Client: This site mixes acidic side chains and exposed backbone with nonpolar patches. How can a nanobody cover the greasy parts without burying polar groups unpartnered?

The target is an N-acetyltransferase domain-containing protein from Thermoprotei: MESLEEDSSSLLKVRVRIATPTDKLAVVRILRKSFTGSYRYWSIRDMDETLVLVAELGNRVVGVAEVYTSFVEGYGKVGVVYFLAVDREYRGMGIGRTLVLEAEKLFKRERCLYSAASTVASNTASQRLFRSLGYSLFTRENRVYWDLVDALSAYEDDVVMAKKL

The starting nanobody, numbered sequentially rather than by an antibody scheme, is: QVQLVETGGGLVQPGGSLRLSCTASGFNLGAGVMTWYRQAPGKQRELVAVIYSQFDLPNYTDSVRGRFTISRDNTKNMVYLQMNSLKPEDTAVYYCNVRWTDSWGQGTQVTVSS

A model of the two together, with the target as the first chain:
Amino acid sequence: MESLEEDSSSLLKVRVRIATPTDKLAVVRILRKSFTGSYRYWSIRDMDETLVLVAELGNRVVGVAEVYTSFVEGYGKVGVVYFLAVDREYRGMGIGRTLVLEAEKLFKRERCLYSAASTVASNTASQRLFRSLGYSLFTRENRVYWDLVDALSAYEDDVVMAKKL
Amino acid sequence: QVQLVETGGGLVQPGGSLRLSCTASGFNLGAGVMTWYRQAPGKQRELVAVIYSQFDLPNYTDSVRGRFTISRDNTKNMVYLQMNSLKPEDTAVYYCNVRWTDSWGQGTQVTVSS
């Protein structure tokens, strides 16, 4: 039967697409392993309320982004990266970066003026990722945090990350 | 449990048009992601079109872009796929899916005779 067509170029090529229902089990598995507590609950529940992107290596789903848009007074349409998760066995391969960049393409097509996300202060990996993509970081001491917190559903998060598109 | 019923398929000549309809029972078609898929014999089910209430523009697979239009009518609890300029390669069973449901309807057969 079909032998492996796994070469190094095939295994290193990350492809992002809109999820289909057949991806549900893989997406839920990644979300369950990536989040705990309320983040786990909401990331899974809100799959029905968000556009879900998946990252693939070969036939394997290795990353997930849940995105939406929201209008914010003073900011126009804001694209939101609501949840971002990469299978921990595949971290460090640029998968999270690729998912955010593909989300930004969708946001630009939707004429979003900003892309935004949020996280907790202790999640330095997420903060470093978004900063490397040109996002500015705002804590509760900055008006931008408060301007965006509702649209991002970021009430439990300490850091808002935003980029003008 | 969500039950999906696709209608509007049929036999059509190349260049013709069809309008597929999807009704969903057991929930309201309000917000969320609504999709059309198709499956040709011997092939895997592929995405055709997706519409999401928080995005202004639908997304389409490249082979149908410019020819097909997905839309919805929340007052009738329906999702549609308008198919224009049909080609023989569009021959397939067409399915809708309106959320992350594990349930699929019977689909509706579209046959474009060459």

Consultant: The structures are modeled, so read every effect on binding as a prediction. Initially, the binder's CDR2 runs along target E49 to L51 and reaches T69 and the helix carrying E110. In CDR3, W100 lies among target A19, P21, K24, M47, D48 and V52.

Client: What do A31L and D56E do together?

Consultant: The variant ranks worse. Binder A31 has no steady contact, while D56 forms a salt bridge with target K77 but sits near the like-charged E110. Glutamate keeps that charge on a longer arm. No reliable binding geometry emerges, and neither replacement can be singled out.

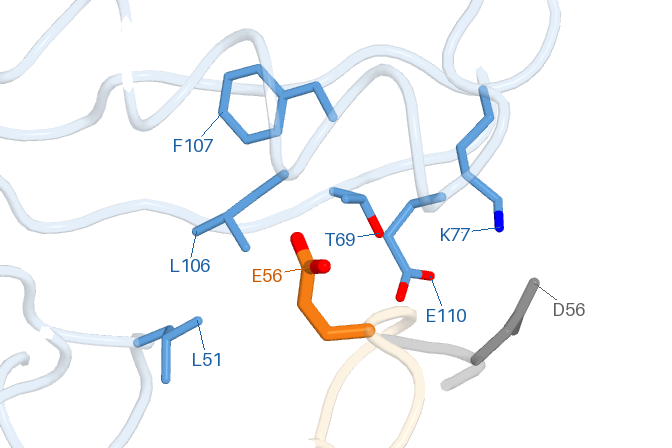
D56E is overlaid on the earlier pose near target K77 and E110, with the old side chain gray, the new orange and target residues blue. Only one of the repeated predictions is pictured each time, with dashes for its possible hydrogen bonds; the discussion ignores those that don't recur across predictions.

Client: How about F55H with D102P?

Consultant: A predicted loss. Binder F55 rests against target L51, Y68, T69 and E110, whereas D102 has no steady partner. Histidine may be too polar for that patch, but the placement is uncertain and proline could also disturb CDR3.

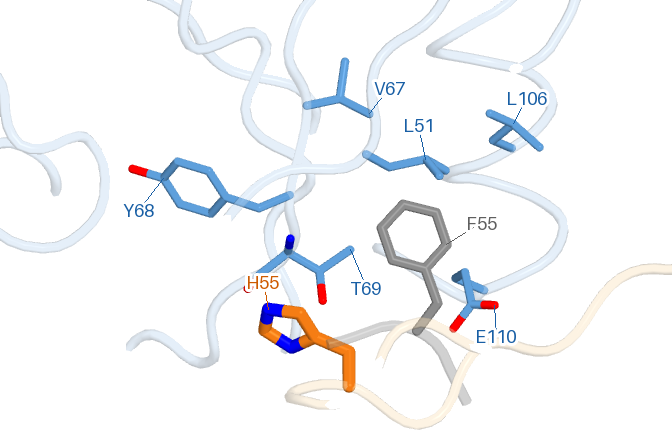
F55H is overlaid on the earlier pose beside target L51, Y68 and T69.

Client: And G32N with F55M?

Consultant: This ranks worse, with no dependable pose. Methionine keeps binder position 55 nonpolar but gives up the flat ring. Replacing G32, which makes no steady contact, could also restrict CDR1.

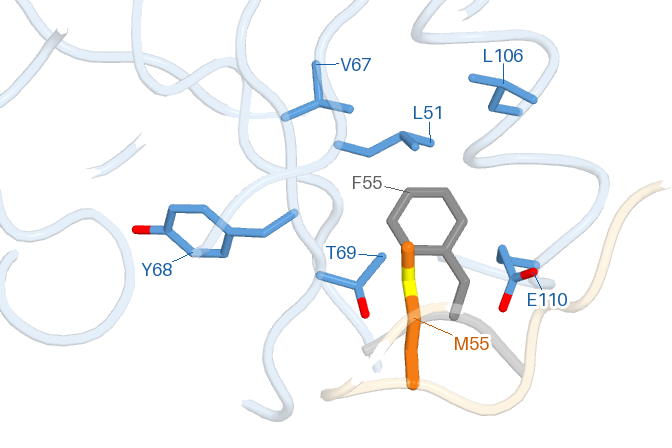
F55M is overlaid on the earlier pose among target L51, V67 and Y68.

Client: What if F55H accompanies R99K?

Consultant: The prediction is a loss, again without a settled pose. Binder R99 only grazes target P21 and D48, and lysine preserves its charge. The shared histidine casts suspicion on losing F55, though it never appears alone.

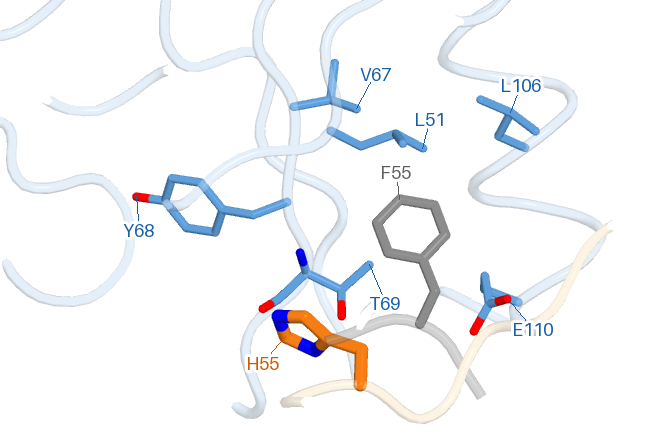
F55H is overlaid on the earlier pose near target L51, Y68 and E110.

Client: What about Y52I and D102F?

Consultant: They rank worse. Binder Y52 touches target E49, T50 and L51 and hydrogen-bonds to the backbone of the first two. Isoleucine has no hydroxyl to offer, but with D102 also replaced and the pose unresolved, the cause stays open.

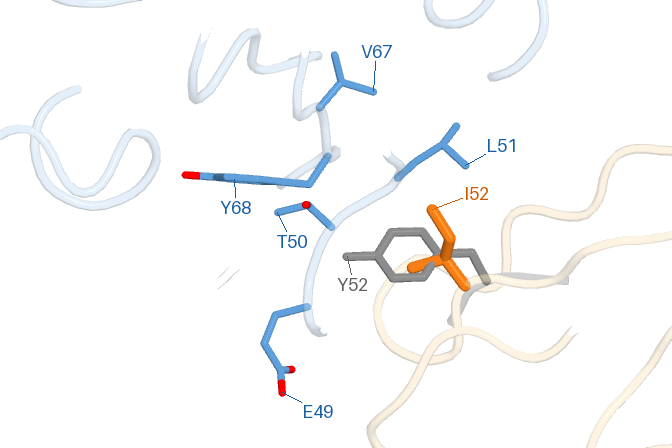
Y52I is shown beside target E49, T50 and L51.

Client: Does G32Q alone matter?

Consultant: It brings a predicted loss and leaves the binder's placement unclear. The glycine has no steady contact to lose, so contacts don't explain this.

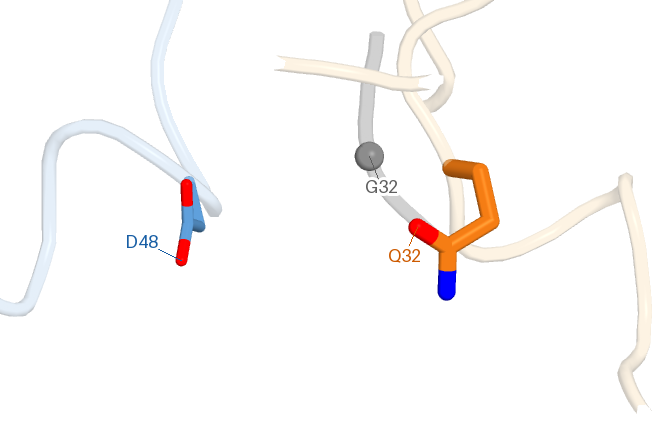
G32Q is shown near target D48.

Client: What happens with R99F?

Consultant: A large predicted gain makes this the current lead. Where arginine skims the target, phenylalanine settles against A19, T20 and P21, plausibly because a nonpolar ring suits their small hydrophobic surfaces. Binder V33 gains a backbone-to-backbone hydrogen bond with target D48, and binder S53 bonds to the E49 backbone. Meanwhile, binder Y52 lets go of E49, and framework Y37 leaves target T20.

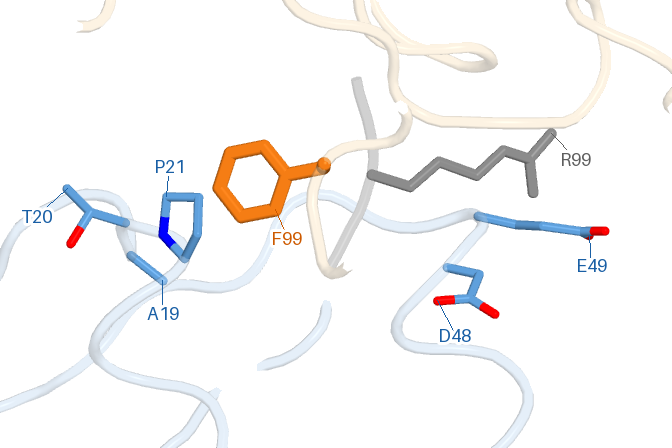
R99F is shown with target A19, T20 and P21.

Client: On that lead, how does V33H fare?

Consultant: It ranks worse. Histidine bonds to the target T50 backbone but gives up valine's bond with D48 and contact with E49. Binder S53 and Q54 also lose backbone bonds, to target E49 and T69. Despite new contacts elsewhere, the bulkier ring seems to unsettle this network.

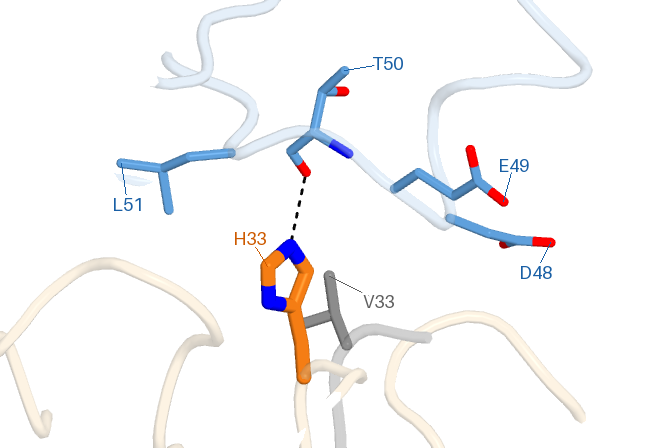
V33H is shown along target D48 to L51.

Client: And W100Q?

Consultant: The predicted loss is large, and no convincing pose remains. Binder W100 spans the target from A19 to V52 and hydrogen-bonds to the M47 backbone. Glutamine can donate a hydrogen bond, but probably cannot replace that broad ring surface.

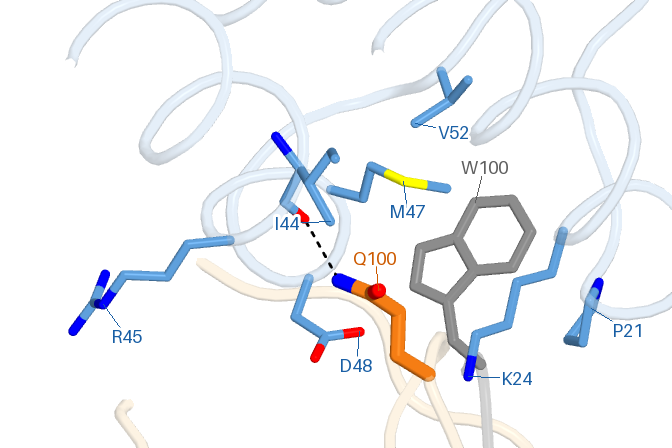
W100Q is shown among target P21, K24, M47 and V52.

Client: What comes of Y52H with L57M?

Consultant: That variant ranks far worse. In the current lead, binder Y52 touches target L51, while L57 lies against R109 and E110 and bonds to E110 through its backbone. Either replacement might disturb CDR2, and the geometry is too uncertain to say which.

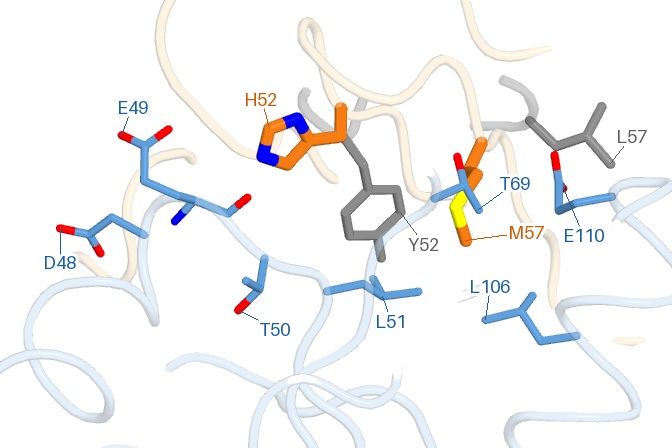
Y52H and L57M are shown with target L51, L106 and E110.

Client: How do G32F and Q54T compare?

Consultant: They give a predicted gain and become the current lead. Binder F32 leans on target D48, which glycine hardly reaches. T54 trades glutamine's contact with target Y68 for contact with T69, still hydrogen-bonding there. A short hydroxyl side chain may suit that strand, though the credit belongs to the pair.

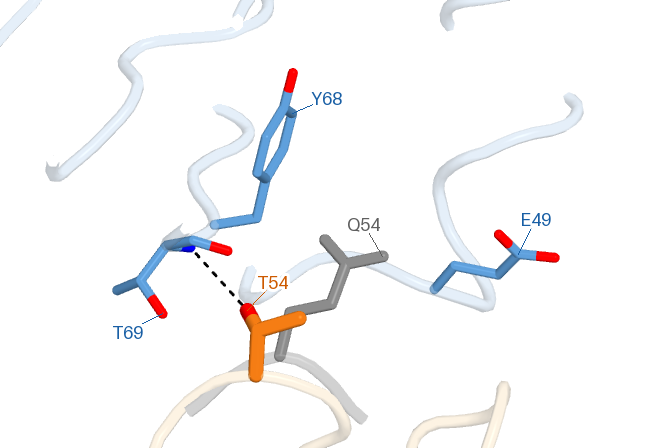
Q54T is shown beside target Y68 and T69.

Client: What about A31G, Y52N, F55Y and L57Y?

Consultant: Together they rank far worse, with no trustworthy pose. Binder A31 only brushes the target, but Y52 contacts L51, L57 contacts R109, and F55 nestles among L51, V67, Y68 and F107. Burying a hydroxyl there could be costly, although the replacements cannot be separated.

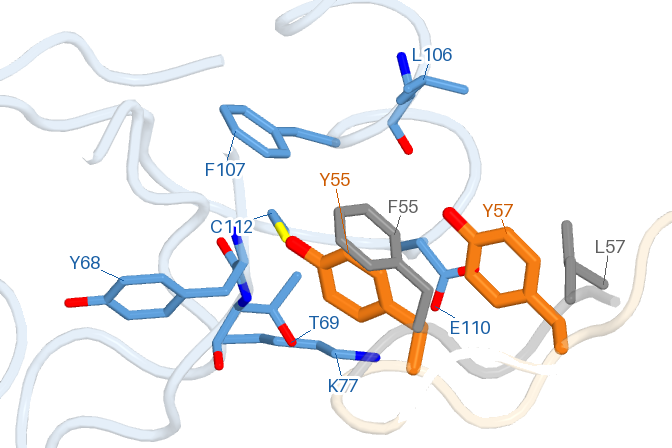
F55Y and L57Y are overlaid on the earlier pose near target Y68, F107 and E110.

Client: And T54I, F55W, D56F and F99Y?

Consultant: Expect a large predicted loss. The binder gives up the T54 hydroxyl beside target T69 and the D56 salt bridge with target K77, while both phenylalanines grow. Crowding or lost polar bonds might be responsible, but no clear pose shows which.

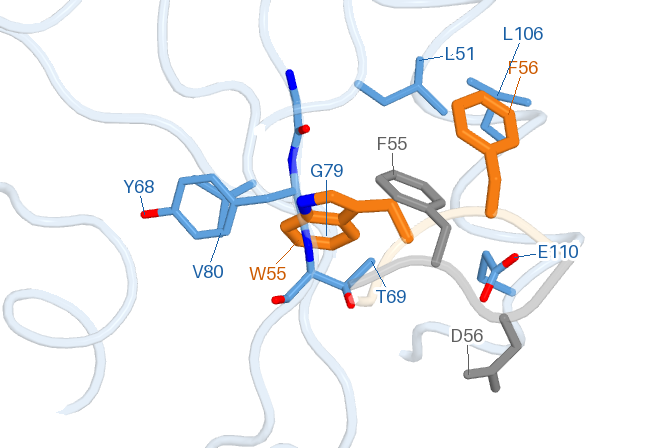
F55W and D56F are overlaid on the earlier pose near target L51, Y68 and E110.

Client: What follows from G30S with D56S?

Consultant: This variant ranks better and is now the current lead. Binder position 30 makes no steady contact either way. S56 sacrifices the salt bridge to target K77, keeps the backbone bond to E110 and adds a side-chain bond to it, though binder L57 loses its own. Relieving repulsion from E110 is a plausible reason, but G30S may contribute.

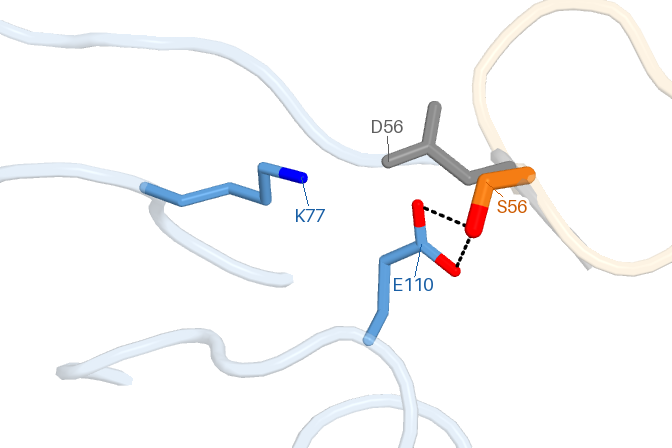
D56S is shown with target K77 and E110.

Client: What of A31R, V33S, P58T and T101G?

Consultant: The result is a predicted gain, so all are kept. Binder S33 holds the backbone bond with target D48 and adds one to the T50 backbone, where histidine manages only the latter. Binder S53 also bonds to the E49 backbone. R31 merely skirts the acidic loop, with less contact at E49 than alanine, G101 grazes D48, and T58 has no steady partner. No single replacement earns the credit.

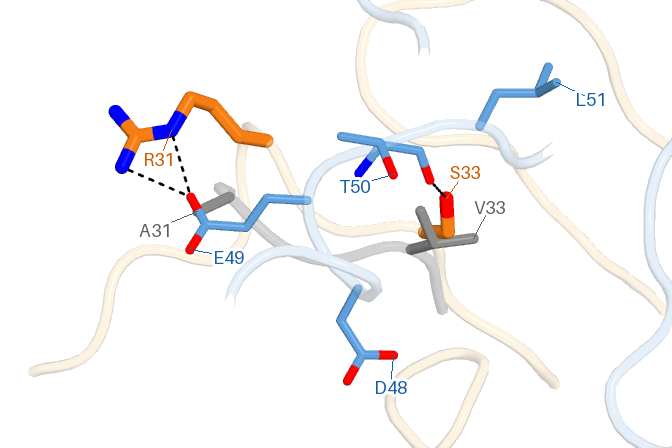
V33S and A31R are shown along target D48, E49 and T50.

Client: Which design ranks best overall?

Consultant: That last variant, which ranks far better than the start and has a confidently modeled interface. It carries G30S, A31R, G32F, V33S, Q54T, D56S, P58T, R99F and T101G.

Its sequence is: QVQLVETGGGLVQPGGSLRLSCTASGFNLSRFSMTWYRQAPGKQRELVAVIYSTFSLTNYTDSVRGRFTISRDNTKNMVYLQMNSLKPEDTAVYYCNVFWGDSWGQGTQVTVSS

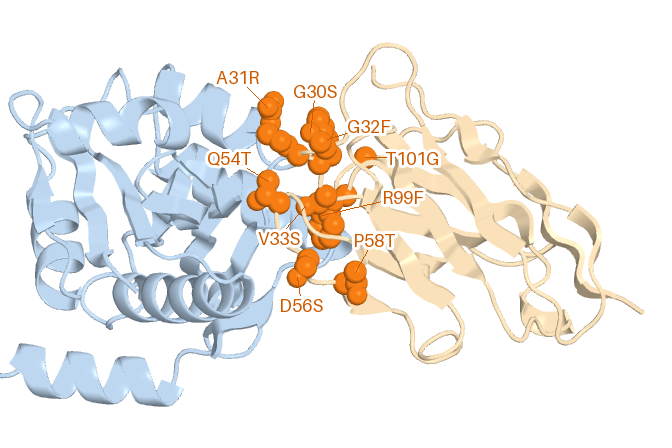
The final complex shows the target in pale blue, the binder in pale orange and side chains differing from the start as orange spheres.

Client: So what does this target want from a binder?

Consultant: The predictions favor aromatic anchors joined by small polar residues. Binder F99 covers target A19 to P21, and W100 spreads toward K24, M47 and V52. These have the clearest support, from single replacements. Binder F55 fills the patch around target L51, V67, Y68 and F107, with Y52 against I18 and L51, and F32 against D48 and E49.

Small hydroxyl side chains suit binder positions 33, 53, 54 and 56, which hydrogen-bond to the target's D48 to T50 backbone, T69 and E110, though that evidence comes from combined changes. The predictions discourage glutamine at binder 32 or 100, histidine at 33 and, more tentatively, an acid facing target E110. Every variant replacing binder Y52 or F55 ranks worse, always alongside other changes, so keeping both is the cautious choice.